The target is a DUF3489 domain-containing protein from Rhodospirillales.

Target sequence: MAKATKKTSTNKSAARPKPAQKAGKQPTKAHPDKKSAQVLQLLRRPQGATISELSIATTWQPHSVRGFLSGTVKKRYGLKLTGEVVDGTRHYRVPA

Starting nanobody, numbered sequentially along the chain: EVQLVESGGGLVQAGGSLRLSCVASGITVRESRLAWYRQPPGNERDWVATIVYDIIMYADSVKGRFTVSRDNAKNTLYLQMNSLEPEDTATYYCWDEIRKIWGQGTLVTVSS

A model of the two together, with the target as the first chain:
């Protein structure tokens, strides 16, 4: 008896794929952390970037982003960092 | 609740092209730091590309051959792979770096 015995595949109310979604480990050969370059690239856009955008881009907390802008971008890199309020939100820029 | 589902893998001849998809749910691809990784047989997962906002970055080994894009209306991330080589054979994974979630992977085999 090929007990197909449990062909339970017939109950389908909402077809959900069976992905192997799990909270996973960080990759062991992860992309080198070049978040400083990514921050600069966003800052060099014509519209610049907000703290929220930089926080999402880097996965850093907002005050870590602010510390990076003041301590690394302005002081260590010596770049001209400007800020302009657009629609109530500060946009930071570095000239190209 | 957050899910990433890859598809589009298969067998392809060297020099050929293939497009992978990563359909996301529980997140918005436009507001996420997402990446493609690949795991060659018997090896660790290697970074391929990352996208966040207007930033797209590629590993040197795929630059010029692979292109990442998004379709925000379908909440889907794509990887267009051209000029495929046997060294591109791997299981390709979508990764959400903020939430630390992998997709299940899709196998790409490039034959010589």
């Amino acid at each position: 008896m090929a007990k197909a015995t449990k062909k339970t595949s017939t109950n389908k109310s909402a077809a959900r794929p069976k992905p192997a979604q799990k909270a996973g480990k960080q990759p062991t050969k992860a992309h080198p952390d070049k978040k400083s370059a990514q921050v600069l690239q966003l800052l060099r856009r014509p519209q610049g970037a907000t703290i929220s955008e930089l926080s999402i881009a880097t996965t850093w907390q907002p005050h870590s982003v602010r510390g990076f802008l003041s301590g690394t971008v302005k002081k260590r890199y010596g770049l001209k960092l400007t800020g302009e309020v657009v629609d109530g939100t500060r946009h930071y820029r570095v000239p190209a | 609740e957050v899910q990433l589902v890859e598809s589009g893998g298969g067998l392809v001849q060297a020099g050929g092209s293939l497009r992978l998809s990563c359909v996301a749910s529980g997140i918005t691809v436009r507001e996420s730091r997402l990446a493609w990784y690949r795991q060659p047989p018997g090896n660790e997962r290697d970074w391929v590309a990352t996208i966040v906002y207007d930033i797209i970055m590629y590993a040197d080994s795929v630059k010029g051959r692979f292109t990442v894009s998004r379709d925000n209306a379908k909440n889907t991330l794509y990887l267009q792979m051209n000029s495929l080589e046997p060294e591109d054979t791997a299981t390709y994974y979508c990764w959400d770096e903020i939430r630390k979630i992998w997709g299940q992977g899709t196998l790409v085999t490039v034959s010589s």

Every structure here, and every gain or loss, is a computational estimate rather than a measurement.

Trial 1 makes the swaps Y53D, M57R and I101Y in the starting nanobody and is predicted to weaken binding sharply. The binder's Tyr53 and Met57, both in CDR2, originally rest against the target, the first on Glu53 and Ile56 and the second on Gln38. CDR3's Ile101 only grazes target Gln21. The variant has no reliable pose, but replacing a ring with an acid beside a target glutamate is a plausible problem.

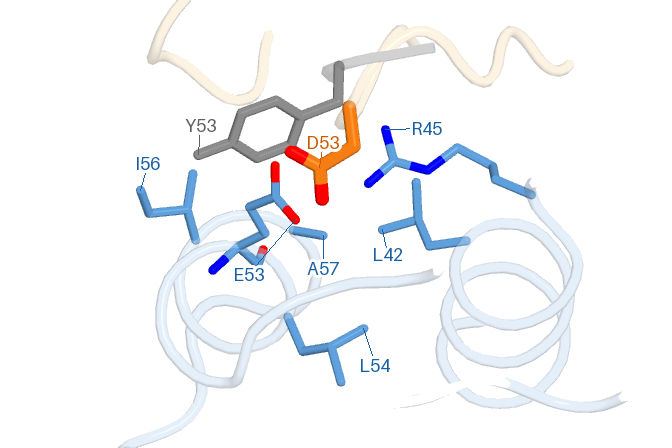
Y53D overlaid on the earlier pose near target Glu53 and Ile56, with the old side chain gray, the new one orange and target residues blue. Here and below, any dashes link polar atoms that lie close in one sampled model; a bond that most other predictions lack is treated as absent in the text.

Trial 2 combines Y53H, M57N and W95Y, which are computed to be highly unfavorable. The same two CDR2 positions turn more polar, and CDR3 gives up Trp95, which lies against target Gln26 and Pro27. No convincing complex emerges, perhaps because three contacts lose hydrophobic surface at once.

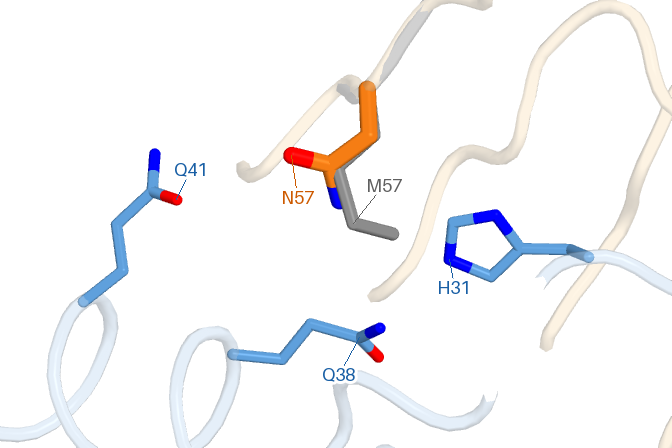
M57N overlaid on the earlier pose, with target His31, Gln38 and Gln41.

In trial 3, Y53Q and D54Y are expected to hurt badly. Along with the Tyr53 ring, the binder loses neighboring Asp54, which forms a salt bridge with target Arg45 and a hydrogen bond to Gln47. Tyrosine cannot supply that negative charge, though the new pose is too uncertain to show what either replacement does.

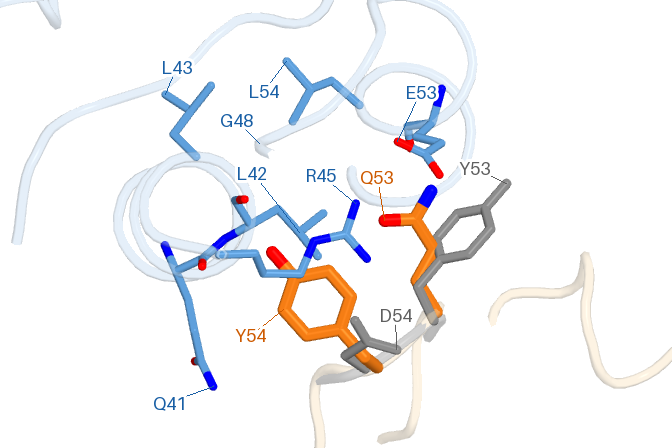
Y53Q and D54Y on the earlier pose, near target Leu42, Arg45 and Glu53.

Trial 4 brings I55H and I98L, a pair predicted to be strongly deleterious. In CDR2, Ile55 nestles against Gln38, Gln41 and Leu42 on a target helix, while CDR3's Ile98 just brushes target Ile56 and Thr59. The variant cannot be placed with confidence. A polar histidine ring may fit the helix poorly, but its effect is not separated from the leucine's.

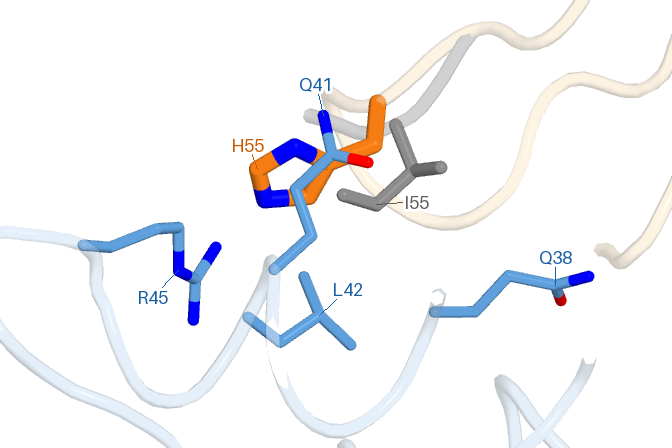
I55H on the earlier pose, beside target Gln38, Gln41 and Leu42.

Trial 5, with E31M and Y53F, outperforms the starting design in silico. Binder position 31, in CDR1, hardly reaches target Ile56 with either side chain. Phe53 keeps the tyrosine's contacts with target Glu53 and Ile56 and adds Leu42 and Ala57, while binder Trp95 picks up target Gly24. Dropping the hydroxyl probably suits the largely nonpolar patch around the ring, although Met31 may contribute too. Both swaps carry forward, making this the current lead.

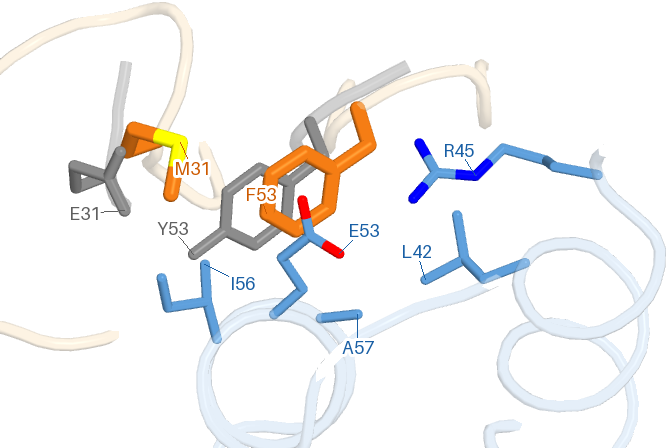
Y53F and E31M, with target Leu42, Glu53, Ile56 and Ala57.

Trial 6 adds S32I and M57L to the current lead and is computed to be very unfavorable. CDR1's Ser32, which skims target Ile56, becomes bulkier, and binder Met57 becomes branched where it meets target Gln38. No dependable pose results. Leucine preserves hydrophobicity, so shape at either position may be the issue.

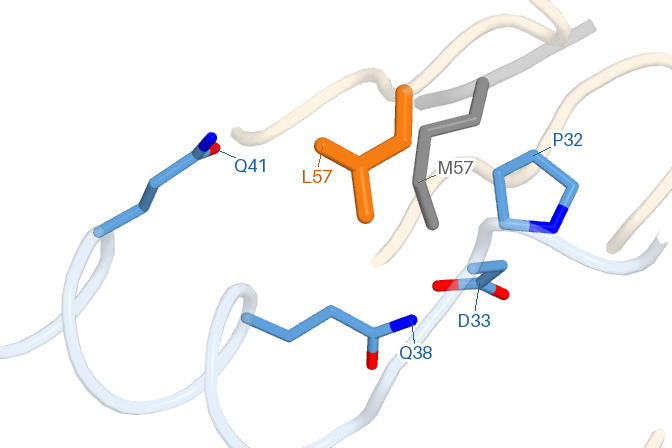
M57L near target Pro32, Asp33, Gln38 and Gln41.

S32M and R33L, in trial 7, are predicted to weaken binding greatly. CDR1's Arg33 hydrogen-bonds to target Gln38 and the backbone of Ala57, forms a salt bridge with target Asp33, and lies against the like-charged Lys35. Leucine's side chain can make none of those polar bonds, which may be why the variant finds no clear binding mode.

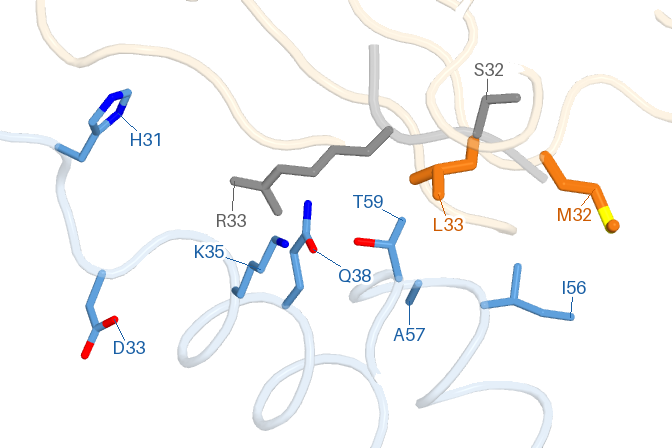
R33L and S32M, with target Asp33, Lys35, Gln38, Ile56 and Ala57.

Trial 8 pairs V52I with Y58E and underperforms the current lead in silico. In CDR2, Val52 touches target Ile56 and Ala57, whereas the larger Ile52 keeps only Ala57. Binder position 58 makes no lasting contact either way. Elsewhere, binder Arg33 leaves target Lys35, Met57 gains target His31, and the Gly103 backbone hydrogen-bonds to target Gln21. These mixed changes do not clearly explain the result.

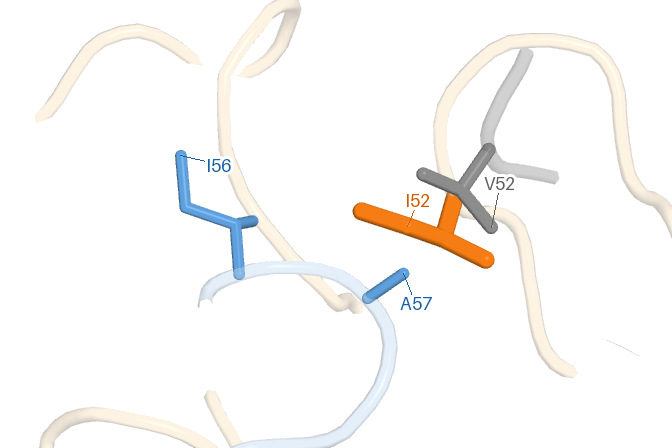
V52I beside target Ile56 and Ala57.

Trial 9 introduces R33K and I98V, and the pair is predicted to strengthen binding. Lys33 preserves the hydrogen bonds to target Gln38 and the Ala57 backbone, and now leans on Ala57 too. It gives up the salt bridge to target Asp33 but no longer crowds Lys35, possibly easing repulsion. Val98 rests on target Ile56, as Ile98 does in the current lead. Although binder Phe53 loses target Ala57 and Glu97 loses target Thr59, both swaps are kept, with the credit undivided.

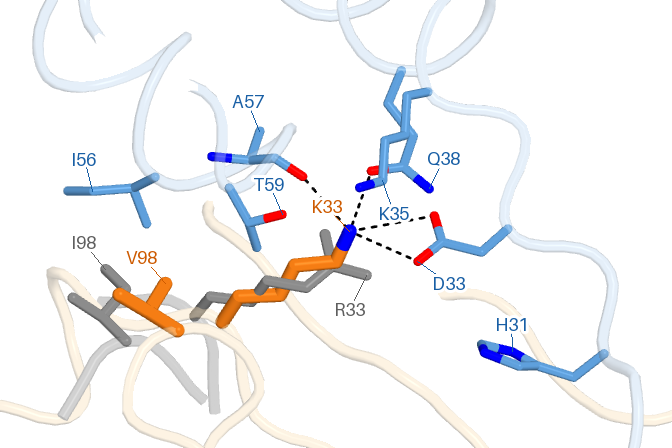
R33K and I98V, with target Asp33, Lys35, Gln38, Ile56 and Ala57.

In trial 10, V52L and F53E are expected to hurt severely. The binder's small valine on target Ala57 grows, and the ring covering target Leu42, Glu53 and Ile56 becomes an acid. There is no trustworthy pose, but lost packing and repulsion from the target's glutamate are reasonable suspects.

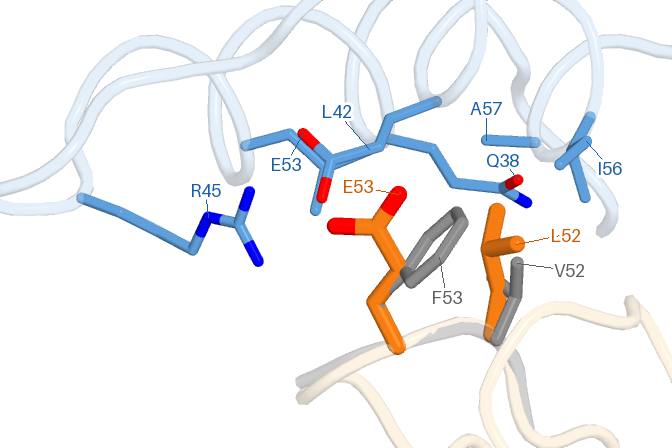
F53E and V52L on the earlier pose, near target Leu42, Glu53, Ile56 and Ala57.

Trial 11 tests S32Q and V98E, which are predicted to be markedly deleterious. Binder position 32 stays at the fringe of target Ile56. Glu98 loses the valine's hold on Ile56 and merely brushes target Thr59, while binder Ile55 slips off target Gln38. A charged side chain is probably a poor partner for the greasy Ile56.

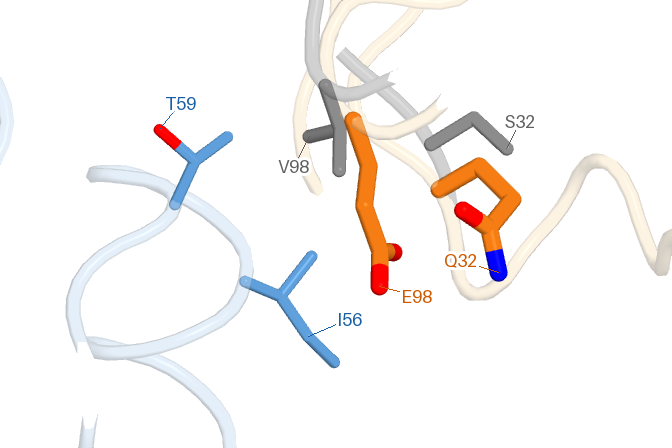
V98E and S32Q beside target Ile56 and Thr59.

With M31W, K33F and F53R, trial 12 underperforms by a wide margin in silico. Binder position 31 is peripheral, but phenylalanine at 33 cannot reproduce the lysine's hydrogen bonds to target Gln38 and Ala57. Arginine at 53 could in principle pair with target Glu53, yet it replaces the ring that also covers Leu42 and Ile56. The pose is unresolved, so the blame remains uncertain.

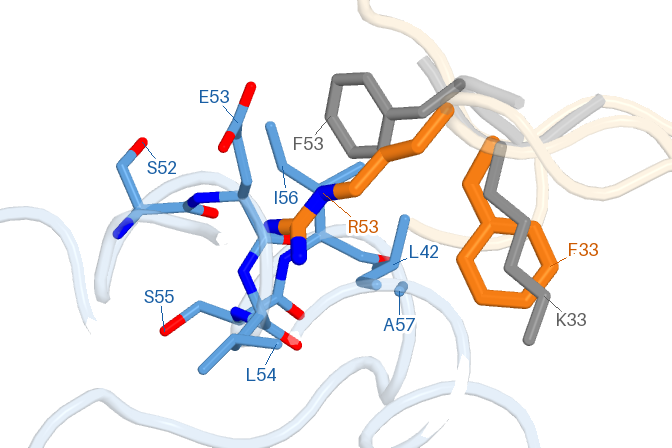
K33F and F53R on the earlier pose, with target Leu42, Glu53, Ile56 and Ala57.

Trial 13 makes the swaps S32T, D54E and I55L, together predicted to be beneficial. The pose shifts, with Thr32 still only skimming target Ile56. Glu54 keeps the packing and salt bridge with target Arg45 and restores the hydrogen bond to Gln47 seen in the starting design, perhaps through its longer reach. Leu55 covers target Gln38, Gln41 and Leu42 just as isoleucine does. No swap is tested alone, and all three join the current lead.

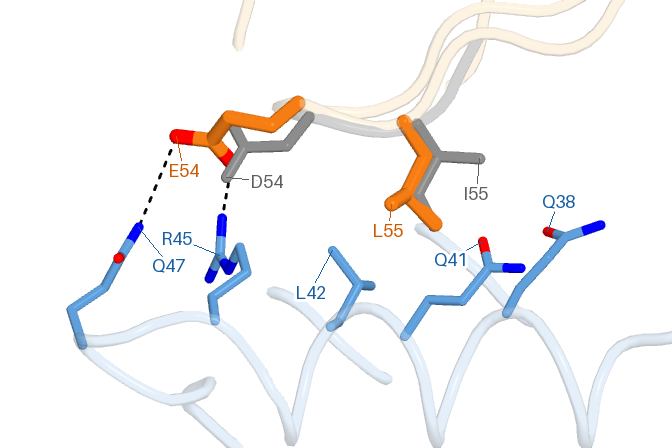
I55L and D54E, with target Gln38, Gln41, Leu42, Arg45 and Gln47.

Trial 14 applies M31Y, M57Y and W95D, a set computed to be strongly unfavorable. Tyr57 retains target Gln38 and adds packing and a hydrogen bond with Gln41, but the binder moves and its Leu55 loses Gln38. Binder position 31 remains marginal, and 95 has no stable contact before or after. The tyrosine may gain its contacts at a neighbor's expense, or losing Trp95 may unsettle the nanobody itself.

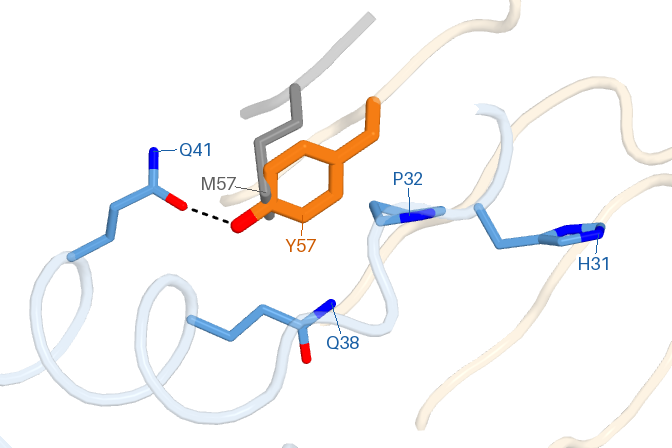
M57Y near target His31, Gln38 and Gln41.

F53E and L55K, in trial 15, are predicted to weaken binding drastically. The binder's Phe53 and Leu55 both lie on target Leu42, and both become charged. No credible pose remains, consistent with the cost of burying charges against a nonpolar surface.

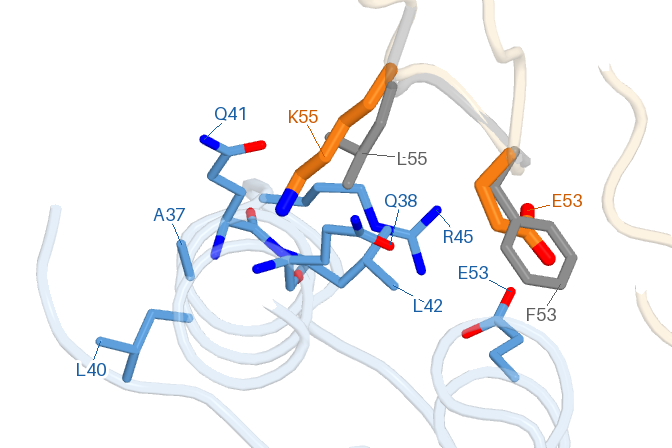
F53E and L55K on the earlier pose, near target Gln38, Leu42, Arg45 and Glu53.

Trial 16 tries T32I and L55F, which are expected to hurt a great deal. Ile32, like the threonine, scarcely meets target Ile56. Phe55 keeps target Gln41 and Leu42 but trades Gln38 for Arg45, and in the shifted pose binder Met57 loses Gln38 as well. The ring may be too bulky here, although Ile32 could share responsibility.

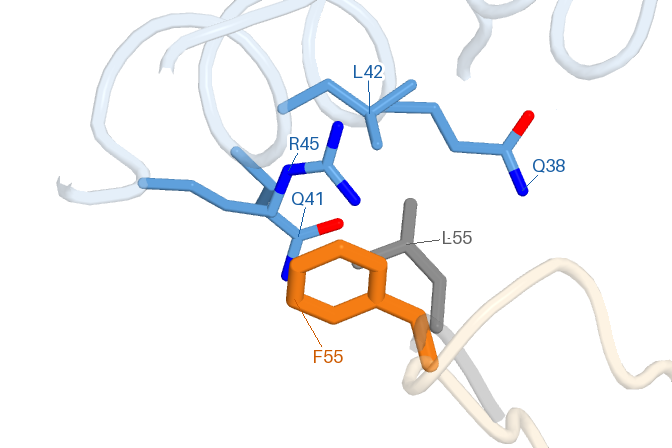
L55F beside target Gln38, Gln41, Leu42 and Arg45.

Trial 17 combines T50Q, W95V and V98T and is computed to be unfavorable. CDR2 position 50 exchanges a faint contact with target His31 for one with Gln38, and binder position 95 still has no steady partner. Thr98 only grazes target Ile56 and Thr59, suggesting that a hydroxyl suits this spot less well than valine's methyl. The pose also moves, costing binder Lys33 its hydrogen bond to target Gln38 and Met57 its packing there.

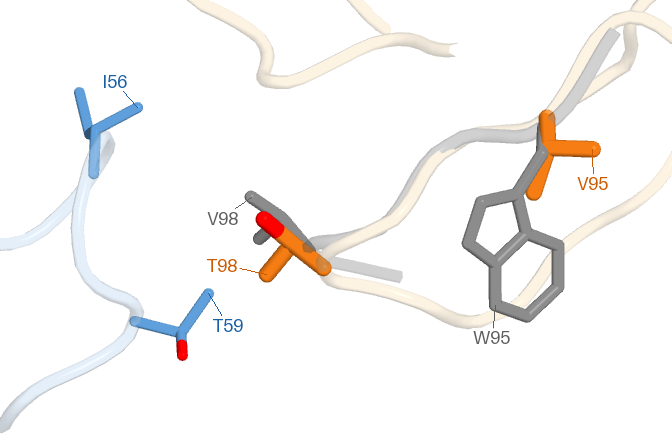
V98T and W95V near target Ile56 and Thr59, with the old binder overlaid on the new pose.

The best design overall comes from trial 13. It carries E31M, S32T, R33K, Y53F, D54E, I55L and I98V, has a confidently modelled interface, and far outperforms the starting nanobody in silico.

Final sequence: EVQLVESGGGLVQAGGSLRLSCVASGITVRMTKLAWYRQPPGNERDWVATIVFELIMYADSVKGRFTVSRDNAKNTLYLQMNSLEPEDTATYYCWDEVRKIWGQGTLVTVSS

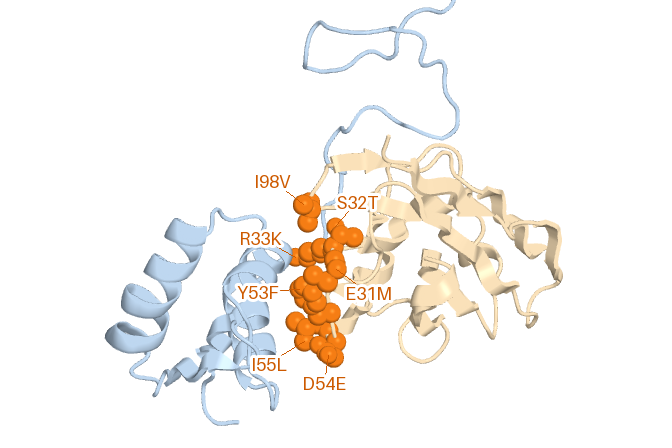
The whole final complex, with the target pale blue, the binder pale orange and side chains that differ from the start as orange spheres.

The predictions favor a binder whose CDR2 carries most of the interface. They prefer phenylalanine at 53, against target Leu42, Glu53 and Ile56, and an acid at 54, where glutamate reaches both target Arg45 and Gln47. Position 55 suits a medium aliphatic residue such as leucine, lying across target Gln38, Gln41 and Leu42. On either side, a small valine at 52 meets target Ala57 and a flexible methionine at 57 meets target Gln38.

Beyond CDR2, the favored design has lysine at 33 donating hydrogen bonds to target Gln38 and the Ala57 backbone, a compact nonpolar valine at 98 on target Ile56, and framework Trp47 on target His31.

The predictions disfavor charged or strongly polar residues at binder positions 53 and 55, a ring at 55, polar residues at 98, hydrophobic ones at 33, and anything larger than valine at 52 or threonine at 32. Every tested replacement of Met57 also belongs to a losing design. Because the swaps always come in groups, these are patterns rather than isolated effects, but they point toward small adjustments of length and shape that preserve the chemistry of each main contact.